Interviewer: The target is a peptidoglycan binding-like domain-containing protein from Streptomyces.

Its sequence is: MSALLLAGAATAAGPAVAAAGEQEQEGLGVAAASCTKTKKVYWGTPAASLPVSSGGSVNCLLGPGSSGSAVKALQHALARCHKVNLGAGGVDGIYGERTRAGVLAVQRAAGIAQDGVYGLQTQRSMNWDFQGGGQRFCGNIYVTP

The starting minibinder is: QYYSLKDTKRSLRQFIELLREEGDPEEGIRVLRRFYRYPQRNLRPEDRAEFERFFEREFRGYQ

A model of the two together, with the target as the first chain:
């Protein structure tokens, strides 16, 4: 009976599958990292908080399933400066369906790719909530009045 | 209310860093020329000459 011979000698837990340990790969091309924190970007004295990667780059991604302070900064700008309704949870730091819908709305209005994923093109197209020095305004970082 | 010279200098350096991340030098030059004019209106008259010298140094380094 083949079952008796396989039970003792056919332990398939051996070295045949080390593929999981080989998921550590050197980067060949650099995809944008996830946004994991925020930094202040200044326009004179006023400042806005923007999502950045752990290395401080604004070239970073947020999408469905993202959470944390970088998502809160995105949500704050969407709600305050783009009139996005985030629902009862508001700025909750969870990239859910209302946050995705808000990003899509910004992308559509800007005429850029509508993938519902926040990235550098979306960041360039948004107004951010600048505060400080007795001033508060929504403004695009790359356009001066 | 006027912007402080210190804050305005910091803003310019941050802005140059952002433009380098985007990698389009022709667009970066156009944006920087607009940025130069905006802070002059928001700085006290006595700070404008110092900012102009600072801008020229940073702009040279960007190109």

All structures and outcomes here are computed predictions, so real binding may differ.

Could the replacement S11A boost the binder's predicted affinity for the target?

Designer: No, it is predicted to reduce binding. S11, in the binder's first helix, rests against target Y42 and hydrogen-bonds to the backbone of Y42 and G44. Alanine lacks the hydroxyl for those bonds, which may be why the variant has no reliable placement.

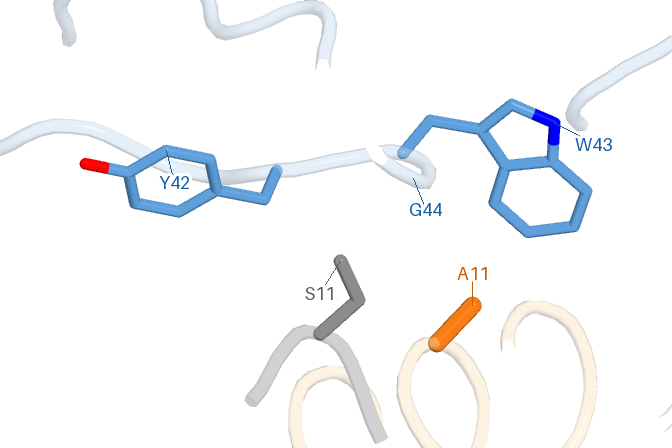
S11A beside target Y42, W43 and G44, with the old side chain gray, the new one orange and target residues blue. These views use one predicted model apiece and draw its polar contacts as dashes; the description keeps to bonds found in a majority of the models.

Interviewer: Would one anticipate R34T binding less well than our reference, the starting design?

Designer: No, comparable binding is predicted, so R34 stays. From the second helix it only grazes target Y142 and T144. Threonine makes no lasting contact and the binder shifts, but there seems little to lose here.

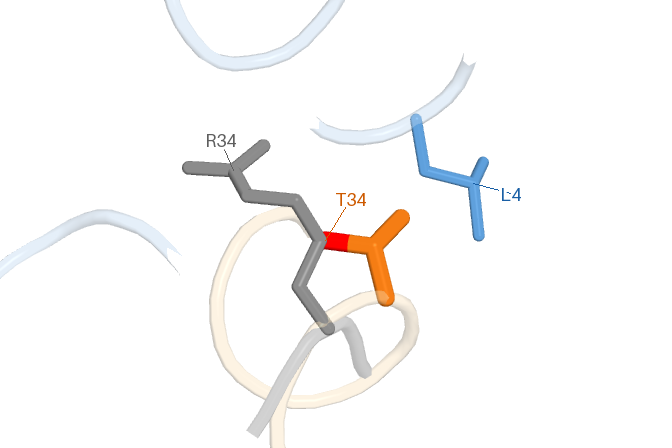
R34T with target L4, the old binder overlaid on the new pose.

Interviewer: What's the binding verdict on L18I?

Designer: Favorable: stronger predicted binding, and this becomes the reference. Leucine in the first helix leans on target V58, whereas isoleucine meets target V41 and Y142. Branching closer to the backbone may fit this hydrophobic patch better.

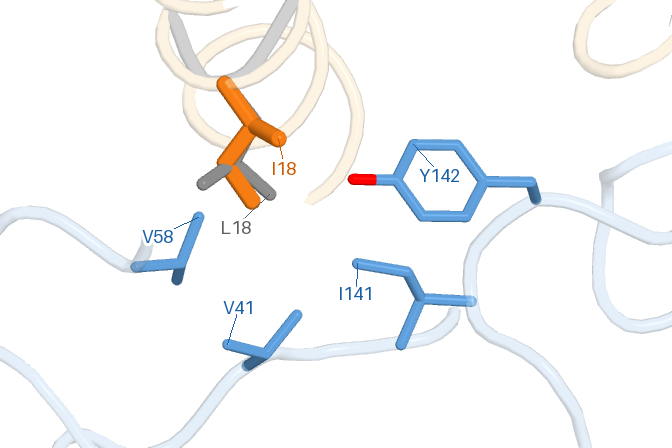
L18I with target V41, V58, I141 and Y142, the old binder overlaid on the new pose.

Interviewer: Does the Y3L variant still hold onto the target as well as before?

Designer: No, it is predicted to hold less well. Y3, in the binder's opening loop, lies along target W43 through P46 and hydrogen-bonds to target Q135. Leucine keeps none of this, probably for want of the broad ring and its hydroxyl.

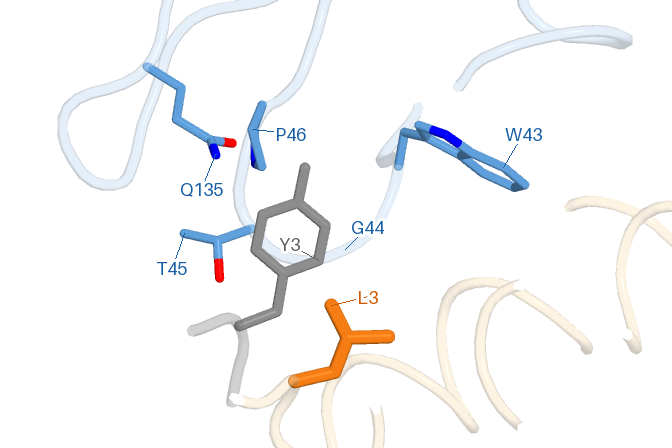
Y3L with target W43, G44, T45, P46 and Q135.

Interviewer: What would you expect from E22D?

Designer: Weaker binding is predicted. E22, in the first helix, packs against target R124 and Y142, forming a salt bridge to the arginine and a hydrogen bond to the tyrosine. Aspartate, one carbon shorter, retains only the bridge. Binder E27 also pairs with R124 now, apparently without making up the loss.

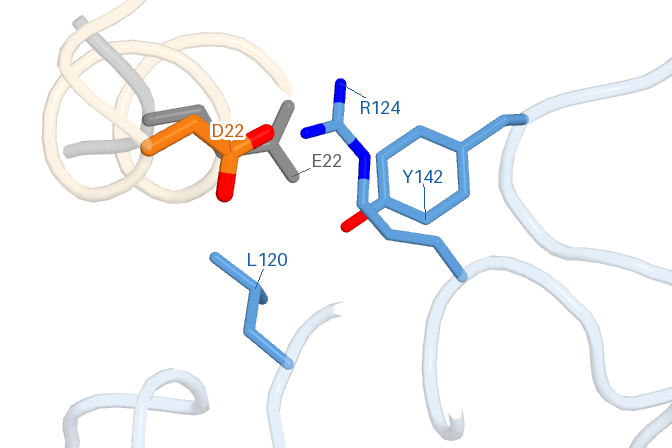
E22D with target L120, R124 and Y142.

Interviewer: Could I18Y strengthen the modelled binding?

Designer: No, it is predicted to reduce binding. Binder I18 nestles against target V41 and Y142, while the tyrosine variant cannot be placed with confidence. Its large, polar-tipped ring may be too much for that space.

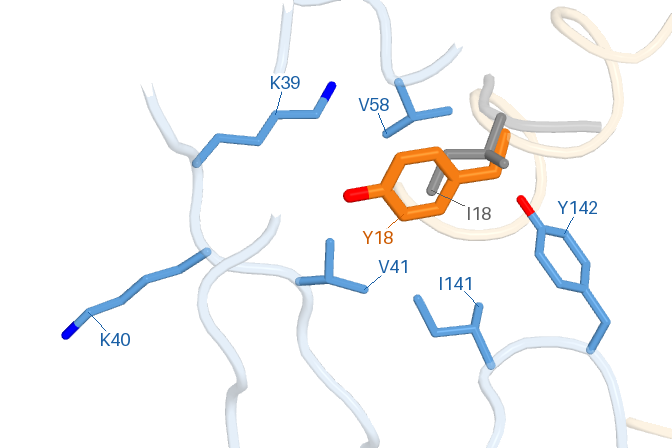
I18Y with target K39, K40, V41, V58, I141 and Y142.

Interviewer: Would one anticipate D7Y+Q14F+E27Q binding less well than the reference?

Designer: Yes, far weaker binding is predicted, with no dependable pose. In the reference, binder D7 hydrogen-bonds to target T45, and binder Q14 to the target backbone at K40 and Y42; binder E27 has no steady partner. Trading two polar anchors for bulky rings is a plausible cause, but the three effects cannot be separated.

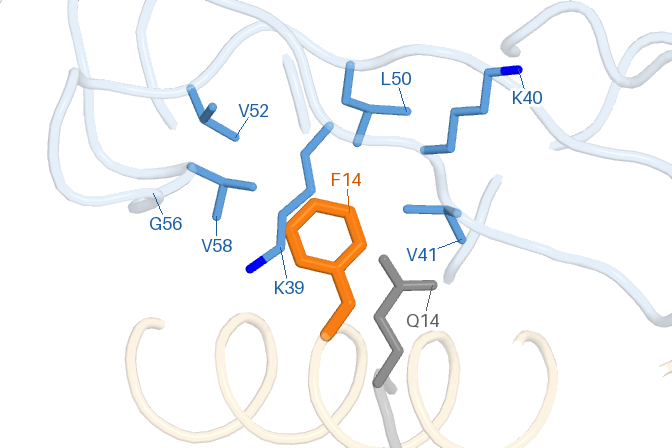
Q14F with surrounding target residues, including K39, K40, V41 and V58.

Interviewer: What's the verdict on S11I?

Designer: Unfavorable: much weaker predicted binding, and no trustworthy placement. Binder S11 sits against target Y42 and W43 and bonds to the backbone of G44. Isoleucine removes the hydroxyl and probably crowds this close approach, which would explain a larger setback than with alanine.

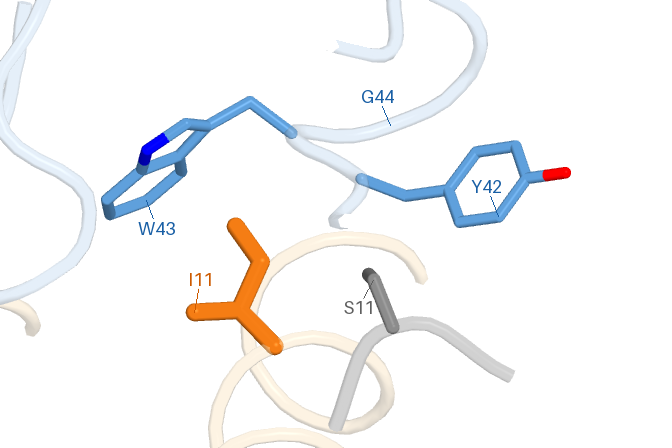
S11I with target Y42, W43 and G44.

Interviewer: Does L19V hold on as well as the reference?

Designer: Yes, about as well in the prediction, so the reference stands. Binder L19 touches target Y142 from the first helix. The shorter valine gives up that contact at no evident cost.

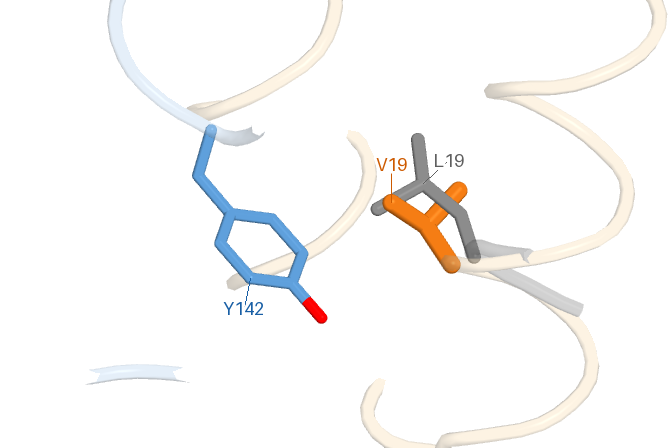
L19V with target Y142.

Interviewer: What would you expect with L19A?

Designer: The predicted result is weaker binding. Alanine also loses target Y142, and binder S11 slips off target Y42, though binder D7 picks up target G44. Since valine tolerates losing Y142, that contact alone isn't the explanation. Some hydrophobic bulk may be needed to support the binder's own fold.

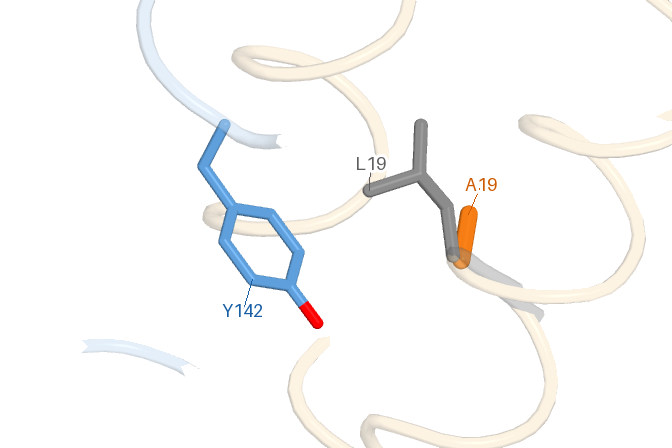
L19A with target Y142.

Interviewer: Could R10H+E21D+E22K boost predicted binding?

Designer: No, modelled binding drops and the pose becomes uncertain. In the reference, binder R10 lies against target Y42, binder E21 hydrogen-bonds to target S57, and binder E22 engages target R124 and Y142. Lysine could repel R124, although either other replacement may contribute.

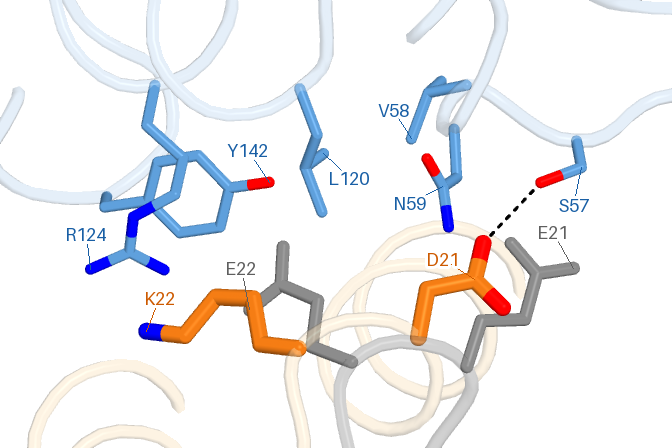
E22K and E21D with target S57, V58, N59, L120, R124 and Y142.

Interviewer: Would R30M be expected to bind less well than the reference?

Designer: No, similar binding is predicted, and it isn't kept. Neither side chain at this second-helix position steadily touches the target. Elsewhere, binder E27 gains a salt bridge to target R124, while binder I18 loses target Y142.

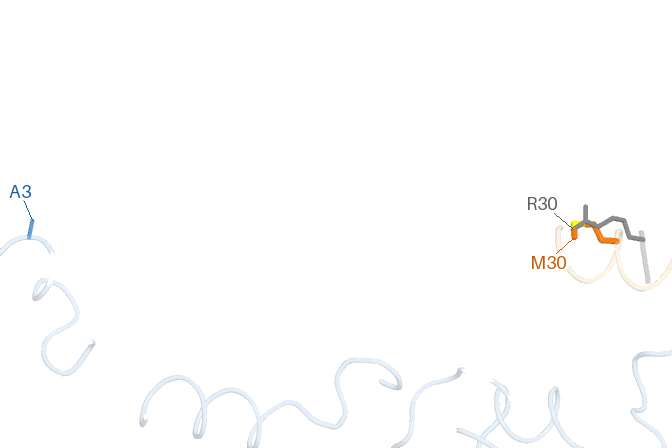
R30M with target A3.

Interviewer: What's the verdict on S11A, now that the reference carries L18I?

Designer: Unfavorable: weaker predicted binding, without a reliable pose, as in the first round. Serine's hydrogen bond to the target's G44 backbone still seems to matter in this setting.

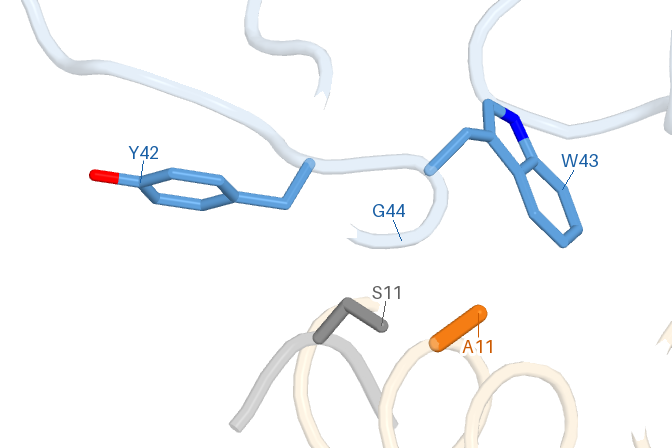
S11A with target Y42, W43 and G44.

Interviewer: Does the F35L variant hold on as well as before?

Designer: Yes, it is expected to hold about as well, leaving the reference unchanged. F35 in the binder's second helix contacts target W43, while leucine settles against target Y142 and V143. That looks like an even exchange of hydrophobic contacts.

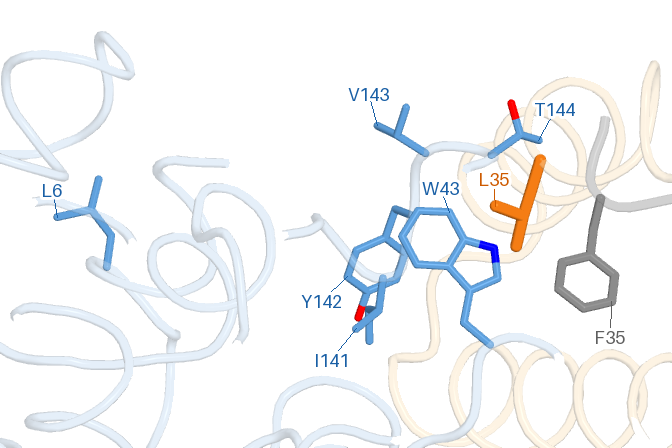
F35L with nearby target residues, including W43, Y142 and V143.

Interviewer: What would you expect if T8S were applied?

Designer: Much stronger binding is predicted, and this becomes the reference. T8 in the first helix only brushes target G44, and serine has no stable contact. Binder E27 gains the bridge to target R124, while binder I18 and Y38 lose target Y142 and T144, respectively. These contacts don't explain so large a gain, since the same bridge appears with R30M to no benefit. Dropping a methyl group might ease the fit beside the target loop.

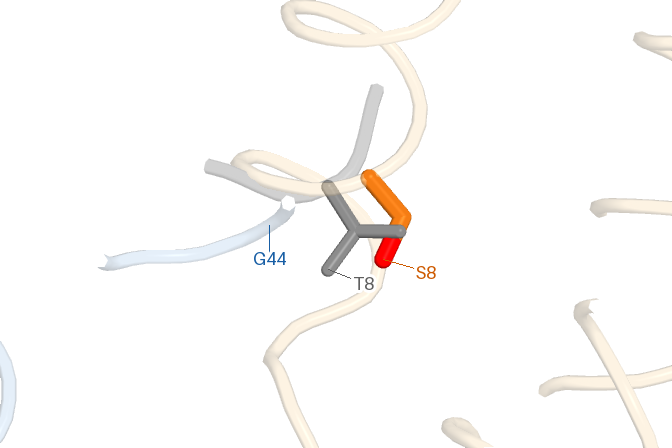
T8S with target G44.

Interviewer: Could E22L increase the computed affinity?

Designer: Yes, it is predicted to, and it is carried forward. Binder E22 here touches target L120 and Y142, with a hydrogen bond to Y142 and a salt bridge to target R124. Leucine keeps just the Y142 packing, and binder E21 gains a hydrogen bond to target S57. With binder E27 already pairing with R124, a nonpolar side chain may cover the tyrosine without the cost of burying a charge.

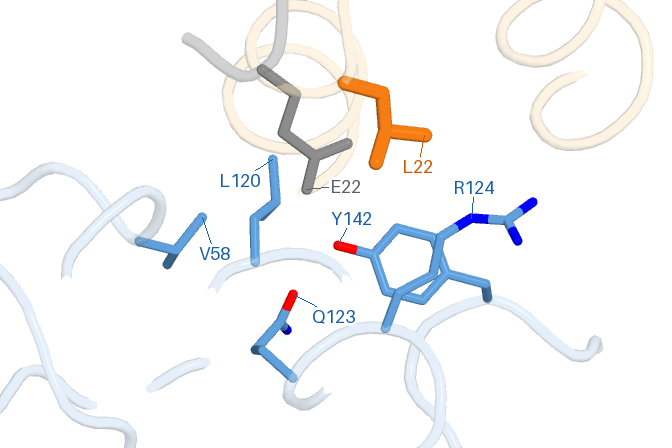
E22L with target V58, L120, Q123, R124 and Y142.

Interviewer: Would one anticipate S11A+F15Y+P39N binding less well than the reference?

Designer: No, better binding is predicted, and all three enter the reference. Binder A11 trades serine's hydrogen bonds for packing against target Y42 and G44. Binder F15 touches only target I141, whereas Y15 also reaches target V41 and W43 and hydrogen-bonds to the I141 backbone. In the second helix, N39 skims target W43 and G44, where proline has no steady contact, and binder N42 gains a bond to target Q135.

Since S11A alone fares worse in two earlier rounds, its companions or the intervening replacements may compensate, but no single change can take the credit.

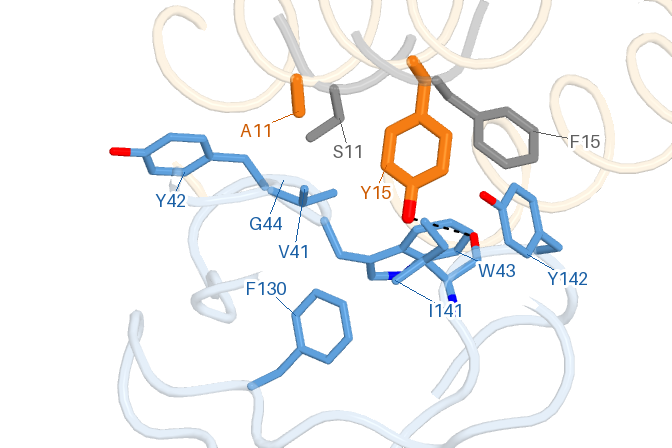
F15Y and S11A with target residues including V41, Y42, W43, G44 and I141.

Interviewer: What's the binding verdict on Y3H?

Designer: Unfavorable: weaker computed binding. Histidine keeps tyrosine's contacts with target T45 and P46 but loses G44 and Q135, including the hydrogen bond. The smaller ring apparently cannot span both parts of the target.

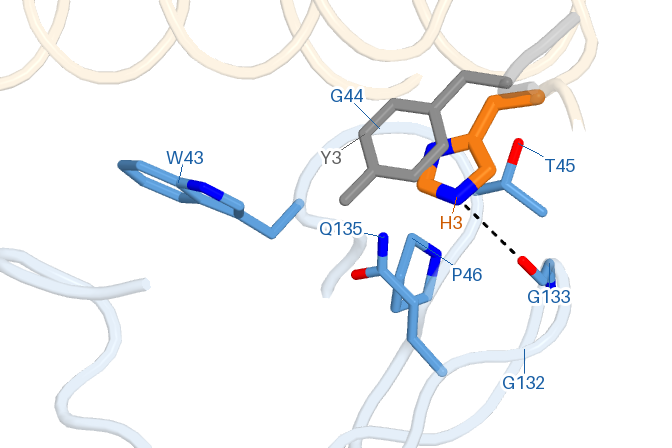
Y3H with target residues including G44, T45, P46 and Q135.

Interviewer: Does the current reference hold on as well if it takes F35L?

Designer: Yes, and even better in the prediction, so it is kept. In this round leucine stays on target W43, as phenylalanine does. Binder A11 and R34 also close against W43, and binder N39 bonds to its backbone, although binder S4 loses a bond to target T45 and A11 leaves target G44. The smaller side chain may let its neighbors gather around the tryptophan in this altered setting.

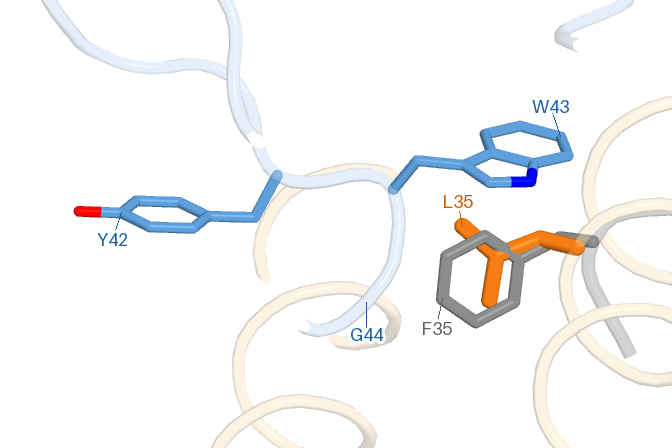
F35L with target Y42, W43 and G44.

Interviewer: Which design comes out best overall?

Designer: The one carrying T8S+S11A+F15Y+L18I+E22L+F35L+P39N. It is predicted to bind far better than the start, with a confidently modelled interface.

Its sequence is: QYYSLKDSKRALRQYIEILRELGDPEEGIRVLRRLYRYNQRNLRPEDRAEFERFFEREFRGYQ

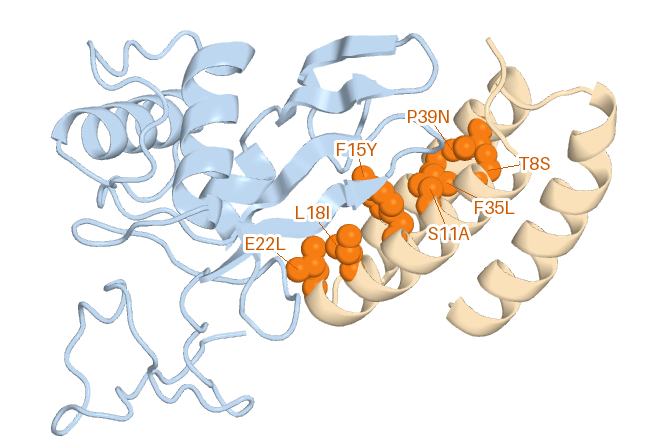
The whole final complex, with the target pale blue, the binder pale orange and side chains that differ from the start as orange spheres.

Interviewer: What does this target want from a binder?

Designer: The predictions favor a close fit along target K40 through P46, plus hydrophobic cover for target I141 and Y142. On the binder, that means tyrosine at 3 to reach target Q135, isoleucine at 18, some aliphatic bulk at 19 and leucine at 22. Binder Y15, R34, L35 and Y38 surround target W43, though leucine at 35 helps only in the later sequence. The favored design also keeps hydrogen bonds from binder D7, Q14, E21 and N39, and the salt bridge from binder E27 to target R124.

Small side chains are favored at binder positions 8 and 11: serine at 8, and serine at 11 unless alanine comes with the accompanying replacements. The predictions argue against isoleucine at 11, tyrosine at 18, leucine or histidine at 3, alanine at 19 and aspartate at 22. Aromatic rings at 7 and 14 and a positive charge at 22 also look risky, though that evidence comes only from combined replacements.